The target was small ribosomal subunit protein uS19 from an unclassified member of the Mycoplasmatales, possibly represented here by a single domain.

Target sequence: MSRSLKKELFINPKLKKKIDEYNKKIAELLKQGDEQKEIDKIYSNPIKVWSRSSTIYPEMIGFTIEIHKGKGFTKRQITQNMVGHKLGVFSPTRKTGKKGKAGTH

The site centred on two helical stretches and the loop between them, where hydrophobic side chains lay among charged and polar ones. It extended to a short helical turn and a strand nearby. The binder was a 125-residue nanobody, numbered sequentially along its chain rather than by an antibody scheme.

Starting design: QVQLQESGGGTVQPGGSLKLSCSAAPEYASSINYMGWFRQAPGQEREFVAGITIYSGTTYYADSVKGRFTISRDNAMNAVYLQMNSVKAEDTAVYYCAALIPVPYGNNLKQYIYWGQGTQVTVSS

Folding the sequences together gives this model.
Amino acid sequence: MSRSLKKELFINPKLKKKIDEYNKKIAELLKQGDEQKEIDKIYSNPIKVWSRSSTIYPEMIGFTIEIHKGKGFTKRQITQNMVGHKLGVFSPTRKTGKKGKAGTH
Amino acid sequence: QVQLQESGGGTVQPGGSLKLSCSAAPEYASSINYMGWFRQAPGQEREFVAGITIYSGTTYYADSVKGRFTISRDNAMNAVYLQMNSVKAEDTAVYYCAALIPVPYGNNLKQYIYWGQGTQVTVSS
């Protein structure tokens, strides 16, 4: 039995739909042979995501995601080493409390 | 340096079969989602033949090759194969592998279309 990806991965349906749409458009552009600028626009167009619990899956690699963090978003490009982690891991929430000499390690 | 390496070209009789391979240099292999094949006959524009999304396995074919050619992937290697069956004289061309390859660009990656050097397929009696 393959163990490359777990079947129970959660992803927000709107995010999945957007990723599927973009991947289809990229595939169509590749059929035309030289649409570099249009492909660049698709990968660089930020996708805002509030669902911090969504798992990053391989088809997301290369896309630009803005991950909600309470006050604003953290913009990240998805890379292979991020696959399998939840989006929220890469957009730390607002720092809590004070950073001080006494409380630091 | 980034290289797409094609192999498997050669001479084949009409109705015969041939299998082409394309692989990407290791430093980019895990980040490539899109690979495919194009071909160019003398005096013609380069045309799409087949494509595949590496991670999902979704395949695309030109109408002229549907039912005769099959594109497949090696999930571990980011490599693709083009199985050419029932070949016809019109399939004679240089076959090029293509991929979207991520290249550092500022603080981000840019997905750039990259072409192999090509491999000749000749269908002749």

All structures and binding outcomes here were computed, and none was measured. Each round made substitutions in the working design, the best binder predicted up to that point, and was judged against it.

## Round 1: CDR1 and CDR2 tyrosines

Y34G + Y55L + Y60P replaced three binder tyrosines. Y34 in CDR1 had hydrogen-bonded to target N23 and packed against N23, I26, A27 and L30. In CDR2, Y55 had rested on target P58, E59 and I61, and Y60 on A27.

The combination pushed predicted binding sharply downward and was dropped. No reliable pose emerged. Glycine left nothing to cover the helix face, and proline may have distorted the end of CDR2, but the effects could not be separated.

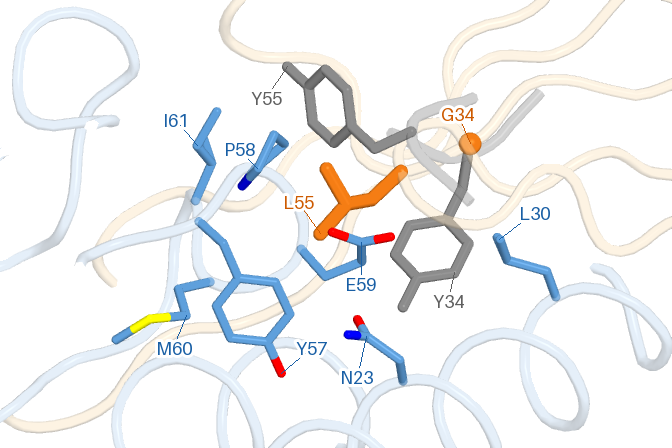
Y55L and Y34G laid onto the earlier pose near target N23, L30 and P58 to I61, with old side chains gray, new ones orange and target residues blue. Dashes in these pictures mark polar contacts in a single prediction; the text follows the consensus of the predictions, so the two can differ.

## Round 2: positions 34, 55 and 100

Y34N + Y55V + L100P changed two of the same tyrosines, along with CDR3 L100, which had nestled against target L30, I39 and Y43.

Introduced into this binder, the set was a setback for predicted binding and was not kept. Its placement was uncertain. Asparagine could still form hydrogen bonds, but all three replacements were smaller and probably left hydrophobic target surface uncovered.

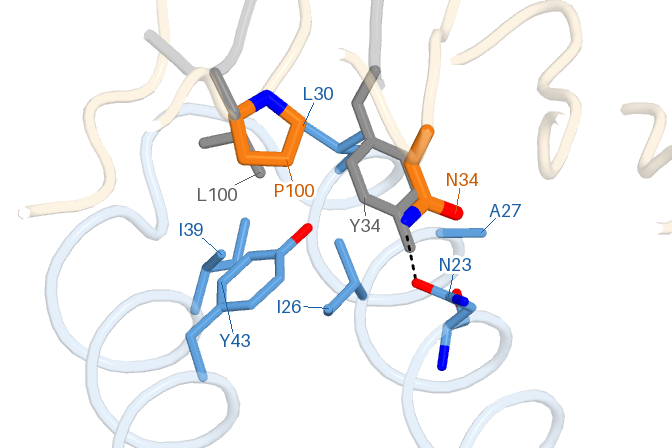
Y34N and L100P beside target N23, I26, A27, L30, I39 and Y43.

## Round 3: positions 56, 110 and 113

In S56P + K110N + I113L, the original CDR2 serine had bonded through its backbone to target E59. In CDR3, K110 had formed a salt bridge with target D40, while I113 had packed on L30, D34, Q36 and I39 and made a backbone hydrogen bond to Q36.

By the model's reckoning, the variant was a far weaker binder than the working design, and it was set aside without a dependable pose. Proline has no backbone NH to donate and asparagine no charge, so either could have cost a polar contact.

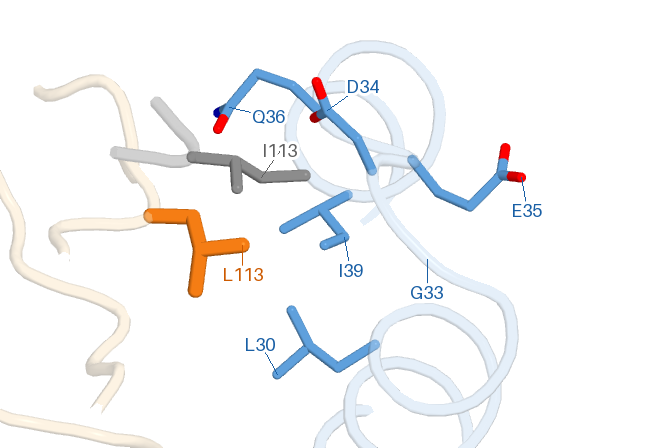
I113L among target L30, G33, D34, E35, Q36 and I39.

## Round 4: a hydroxyl and a branch point

Y55F + L100I removed the hydroxyl from the binder ring lying on target P58, E59 and I61, and moved the branch of the side chain facing L30, I39 and Y43.

Predicted affinity was reduced, and the pair was rejected. The model could not settle on a complex. Both substitutions preserved hydrophobic character, so shape or the missing hydroxyl may have mattered.

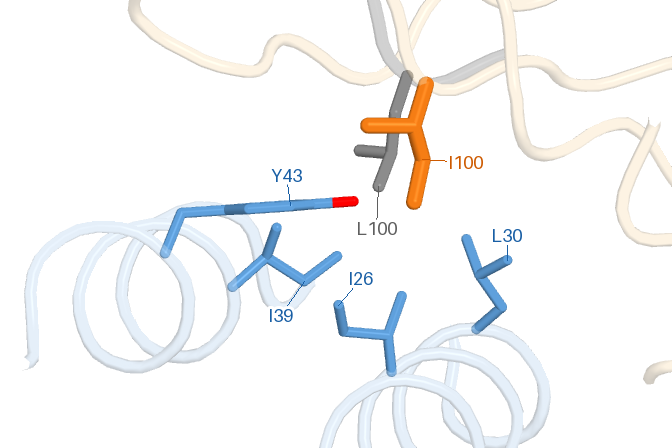
L100I facing target I26, L30, I39 and Y43.

## Round 5: positions 109 and 111

L109T + Q111W altered CDR3, where L109 had made a backbone hydrogen bond to target Q77. Binder Q111 had made one to target Q36 and leaned on Y43.

Introduced into the working design, the pair produced a large loss in computed binding and went no further. With no trustworthy pose, crowding by the bulky tryptophan was only one possible explanation.

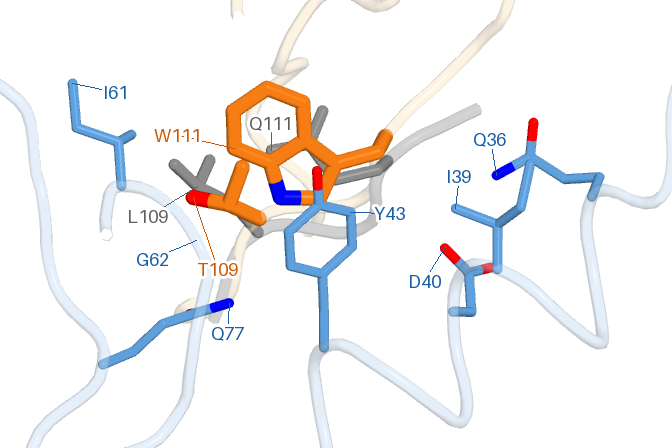
Q111W and L109T near target Q36, I39, D40, Y43, I61 and Q77.

## Round 6: positions 100 and 112

L100M + Y112N changed the CDR3 leucine seated against target L30, I39 and Y43, and a tyrosine that had only grazed target Q36.

The pair was a heavy loss for predicted binding and was discarded, with no firm placement. Flexible methionine may have fitted the hydrophobic patch less snugly, or the tyrosine may have been supporting its own loop.

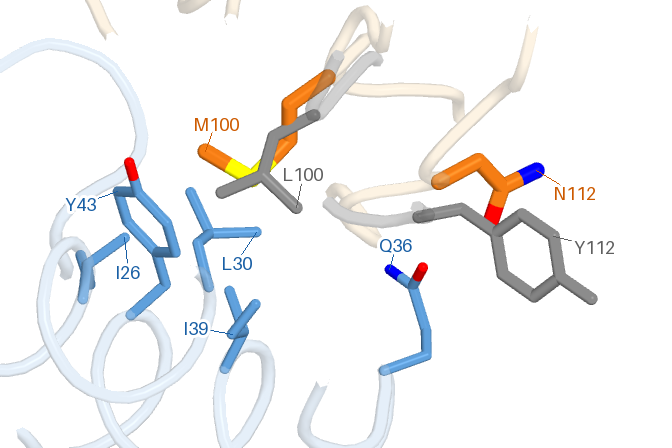
L100M and Y112N with target I26, L30, Q36, I39 and Y43.

## Round 7: positions 55 and 111

Y55L + Q111P replaced the CDR2 ring over target P58, E59 and I61, and the CDR3 glutamine that had touched target Q36 and Y43.

Together they drove modelled binding steeply downward, so the working design stood. No convincing complex formed. Leucine removed a polar tip beside an acidic residue and proline restricted the backbone, but neither could be blamed individually.

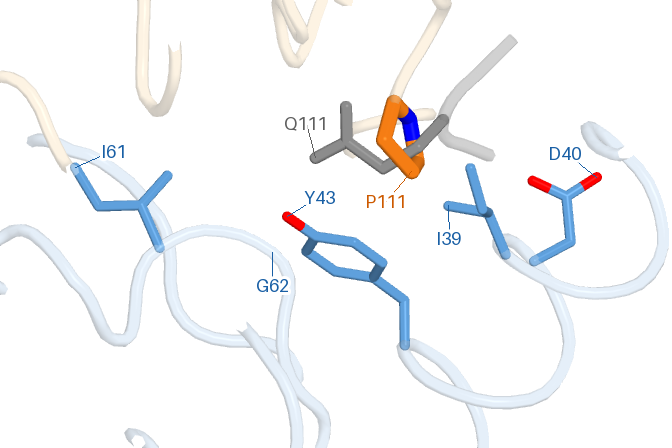
Q111P near target I39, D40, Y43, I61 and G62.

## Round 8: positions 34 and 100

Y34F + L100V trimmed two binder residues that had both packed on target L30. Y34 had also hydrogen-bonded to the side chain and backbone of target N23.

In this binder, the pair was a major setback for predicted binding and was abandoned. The pose was unresolved. Phenylalanine lacked the hydroxyl for bonding to target N23, and valine may have been too short to reach I39 and Y43 well.

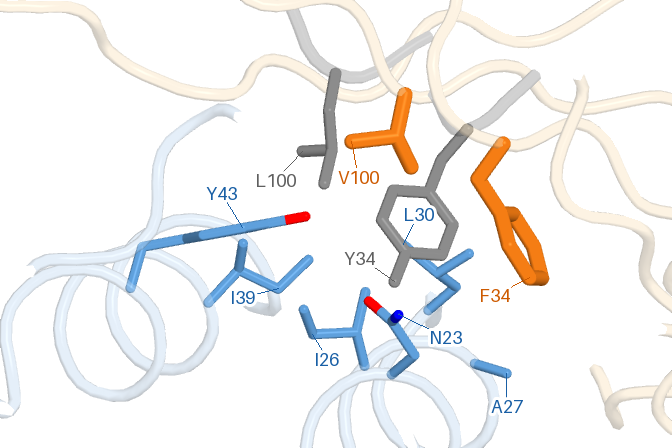
Y34F and L100V against target N23, I26, A27, L30, I39 and Y43.

## Round 9: positions 30 and 55

S30Y + Y55R replaced a CDR1 serine that had hydrogen-bonded to target Q80, and the tyrosine covering target P58, E59 and I61.

As modelled, the variant was about as good a binder as the working design, which stayed in place. Binder Y30 packed on target Q80 instead of bonding to it, and R55 packed only on P58, forming no salt bridge with E59. Position 55 apparently did not require an aromatic ring, at least alongside S30Y.

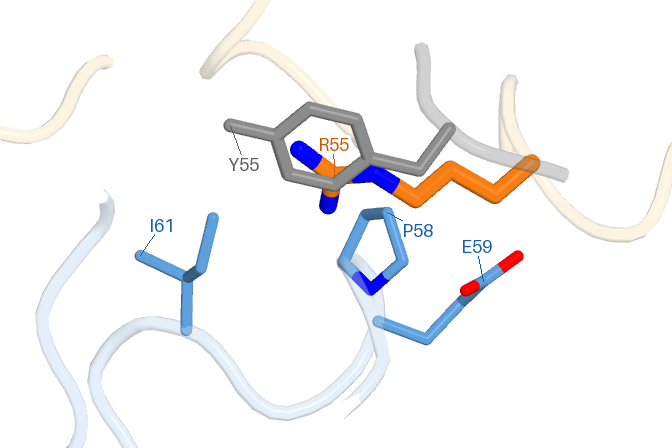
Y55R beside target P58, E59 and I61.

## Round 10: positions 33 and 108

N33F + N108R enlarged two lightly engaged binder asparagines. N33 in CDR1 had brushed target N23, and N108 in CDR3 had brushed Q77.

Computed affinity was greatly reduced, and neither substitution was retained. There was no credible pose, and the faint original contacts did not explain so large a drop.

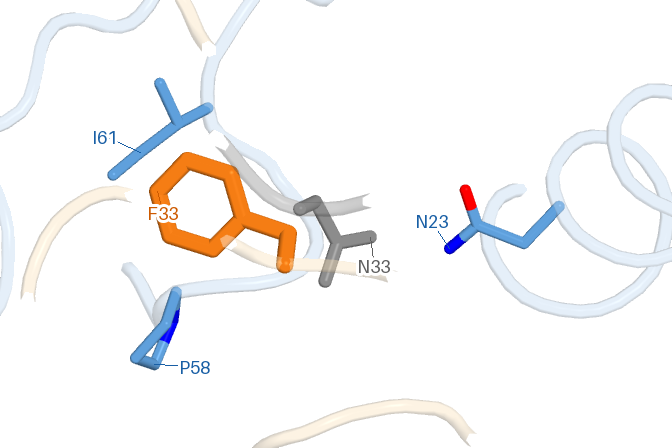
N33F near target N23, P58 and I61.

## Round 11: positions 55 and 108

Y55L + N108R combined leucine in place of the ring on target P58, E59 and I61 with arginine in place of the asparagine skimming Q77.

In the working design, they produced a loss in predicted binding and were not adopted. The binding mode was again unclear. Each substitution had appeared before with other partners, never alone, so the cause remained open.

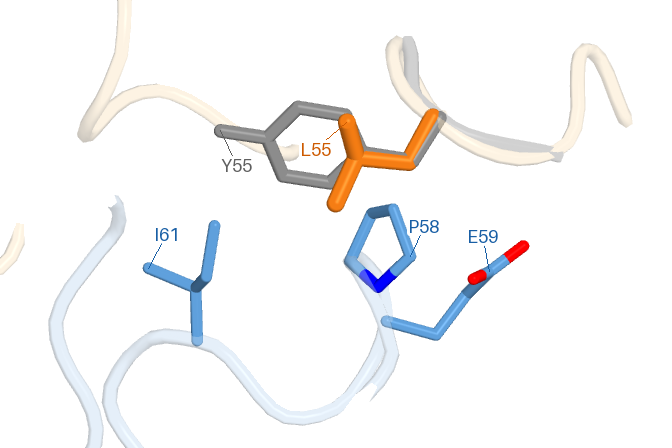
Y55L laid onto the earlier pose by target P58, E59 and I61.

## Round 12: positions 54, 55 and 111

I54M + Y55L + Q111P repeated the round 7 pair and added a change at CDR2 I54, which had no consistent target contact. Binder Y55 had covered the patch at target P58, and Q111 had touched Q36 and Y43.

The trio was a loss for modelled binding and was dropped. The fall was milder than in round 7, but neither variant had a reliable pose to show what methionine contributed.

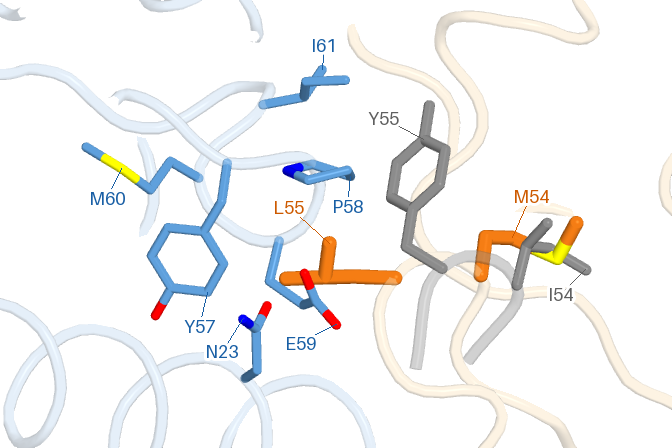
Y55L and I54M laid onto the earlier pose near target N23 and Y57 to I61.

## Round 13: positions 56 and 100

S56D + L100T changed the binder serine lying against target E59 and the leucine contacting L30, I39 and Y43.

The pair sent predicted binding far downward and was rejected. No well-defined complex was obtained. Aspartate plausibly repelled target E59, while threonine offered a small polar group to a hydrophobic patch.

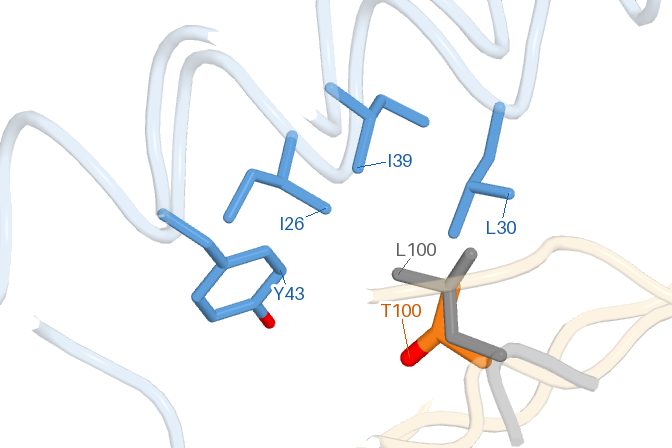
L100T opposite target I26, L30, I39 and Y43.

## Round 14: positions 33, 53 and 108

N33R + T53Q + N108R lengthened three binder side chains. N33 and N108 had only glanced off target N23 and Q77 respectively, and T53 in CDR2 had made no lasting contact.

Introduced into this binder, the set was an improvement for predicted binding and became the working design. Binder R33 packed on target I61, Q53 lightly touched N23 and E59, and R108 formed a salt bridge with D40.

Elsewhere, framework R46 paired with target D34, binder Y55 reached Q80, and Q111 gained a backbone bond to D40. Binder S30 lost its bond to target Q80, and Y34 lost its packing on N23 and its bond to that residue's backbone. Better charge pairing may have outweighed these losses. However, N108R had also been in two variants predicted to be weaker, so any benefit from it seemed to depend on its partners.

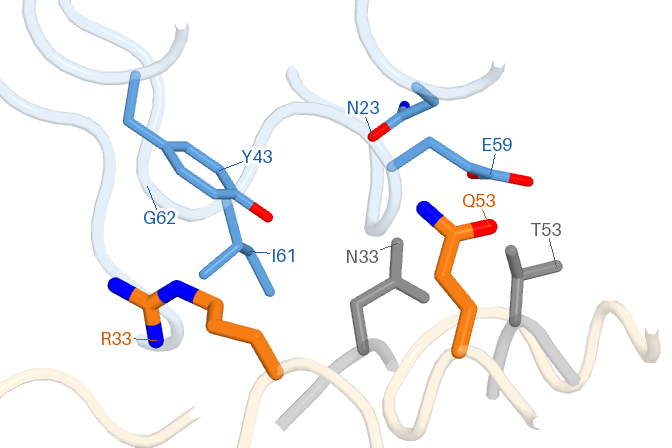
N33R and T53Q near target N23, Y43, E59, I61 and G62.

## Round 15: positions 55 and 102

Y55S + P102L came next. Binder Y55 by then packed on target I61 and Q80 and hydrogen-bonded to Q80, while CDR3 P102 had no persistent contact.

By the model's reckoning, the variant was a stronger binder than the working design, and replaced it. Binder S55 packed on target P58 and E59 and hydrogen-bonded to E59, while L102 reached I61. Binder S30 returned to target Q80, and Y34 regained its bond to the N23 backbone and packed on A27, though Q111 lost its bond to D40.

The pair seemed to divide the tyrosine's job, with serine serving the acidic residue and leucine covering the hydrophobic one. Neither was tested alone.

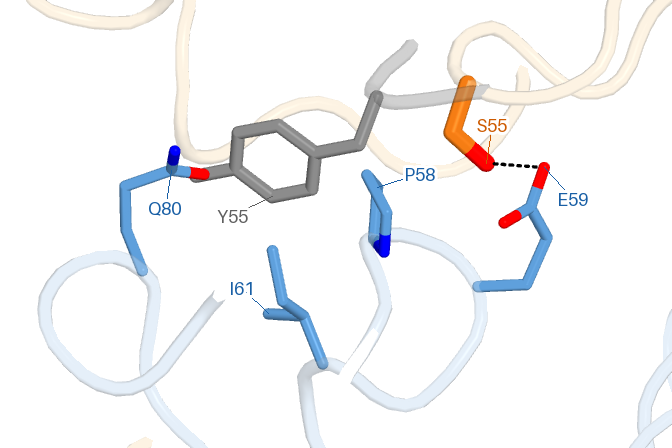
Y55S beside target P58, E59, I61 and Q80.

## Round 16: side-chain size at 56 and 100

S56R + L100F enlarged the binder serine backbone-bonded to target E59 and the leucine set against L30, I39 and Y43.

Expected affinity was much reduced, and the pair was left behind without a secure pose. Arginine offered a complementary charge and phenylalanine was hydrophobic, so poor steric fit at either position was a reasonable guess.

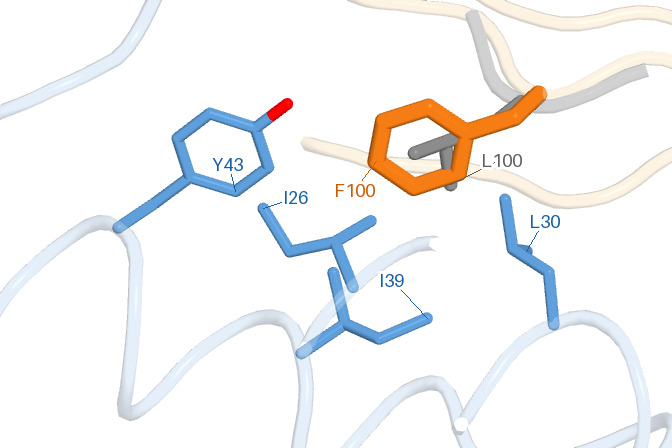
L100F facing target I26, L30, I39 and Y43.

## Round 17: positions 109 and 110

L109I + K110P changed neighbours in CDR3. L109 had bonded through its backbone to target Q77 and packed on T79, while K110 by then scarcely met D40.

Introduced into the working design, they produced a large loss in modelled binding and were discarded. The complex could not be placed with confidence. A beta-branched residue followed by proline may have bent the backbone away from target Q77.

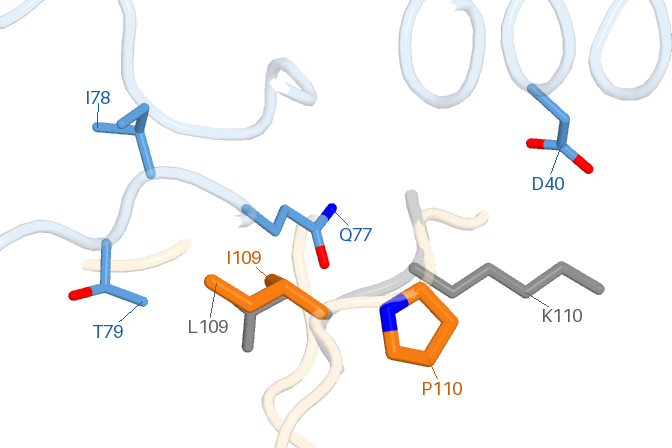
L109I and K110P near target D40, Q77, I78 and T79.

## Round 18: positions 32 and 111

I32L + Q111P changed a CDR1 residue with no regular target contact, and the CDR3 glutamine that had hydrogen-bonded to the backbone of target Q36 and packed on I39, D40 and Y43.

The pair was a gain for predicted binding and was carried forward. Binder L32 still stayed clear of the target, while P111 kept the packing and gave up the hydrogen bond. Proline may have stiffened the loop in a useful shape, though an indirect effect of I32L remained possible. Q111P had fared badly in rounds 7 and 12, but with Y55L and before the CDR3 changes at 102 and 108, which suggested that context mattered.

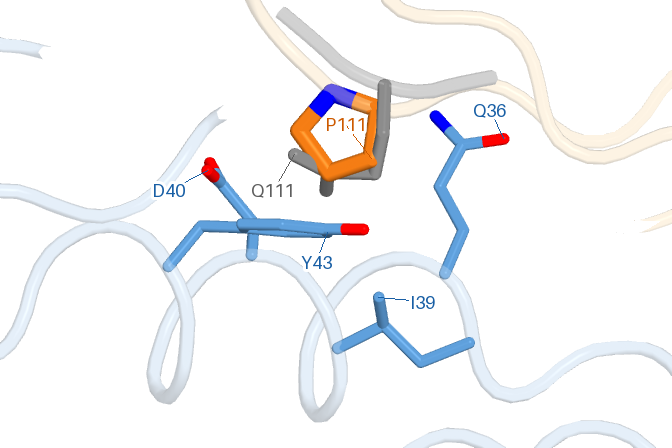
Q111P against target Q36, I39, D40 and Y43.

## The resulting design

The round 18 design was the best overall, carrying I32L + N33R + T53Q + Y55S + P102L + N108R + Q111P. It was predicted to bind far better than the start, with a confidently modelled interface.

Final design: QVQLQESGGGTVQPGGSLKLSCSAAPEYASSLRYMGWFRQAPGQEREFVAGIQISSGTTYYADSVKGRFTISRDNAMNAVYLQMNSVKAEDTAVYYCAALILVPYGNRLKPYIYWGQGTQVTVSS

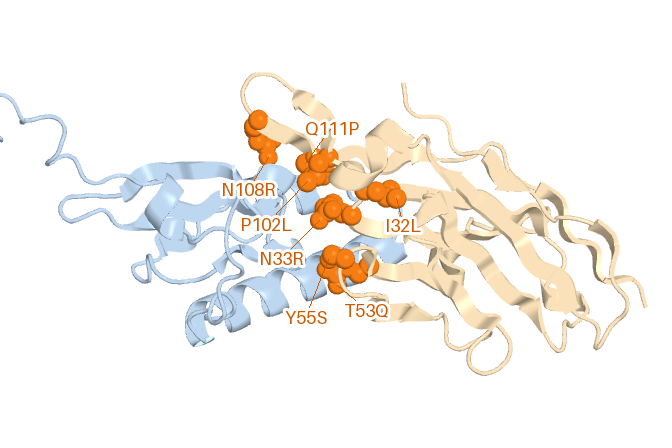
The whole final complex, with the target pale blue, the binder pale orange and side chains that differ from the start as orange spheres.

## What the target wanted

The predictions favored hydrophobic cover for the target's helices. Binder Y34 lay on target I26, A27 and L30 while hydrogen-bonding to N23, and L100 fitted against L30, I39 and Y43. Every variant replacing either was predicted to be weaker, even with similar side chains, although each carried other changes too. Binder I113 added packing on target L30 and Q36, while F38, F48 and Y60 gathered around K31. Leucine at binder position 102 bridged target Y43 and I61, and proline at 111 sat against I39, D40 and Y43.

Around that core, the models favored small polar residues at binder positions 55 and 56, facing target E59. Long arginines suited positions 33 and 108 in the final context: R33 packed on target I61 and bonded to the P58 backbone, while R108 paired with D40 and bonded to S44. Backbone hydrogen bonds from binder S56, L109 and I113 held target E59, Q77 and Q36 respectively.

The predictions argued against reshaping binder positions 34 and 100, placing proline or charge at 56, putting leucine at 55, and disturbing the backbone around 109 and 110. Since no substitution was tried alone, these preferences applied most securely to the combinations in which they appeared.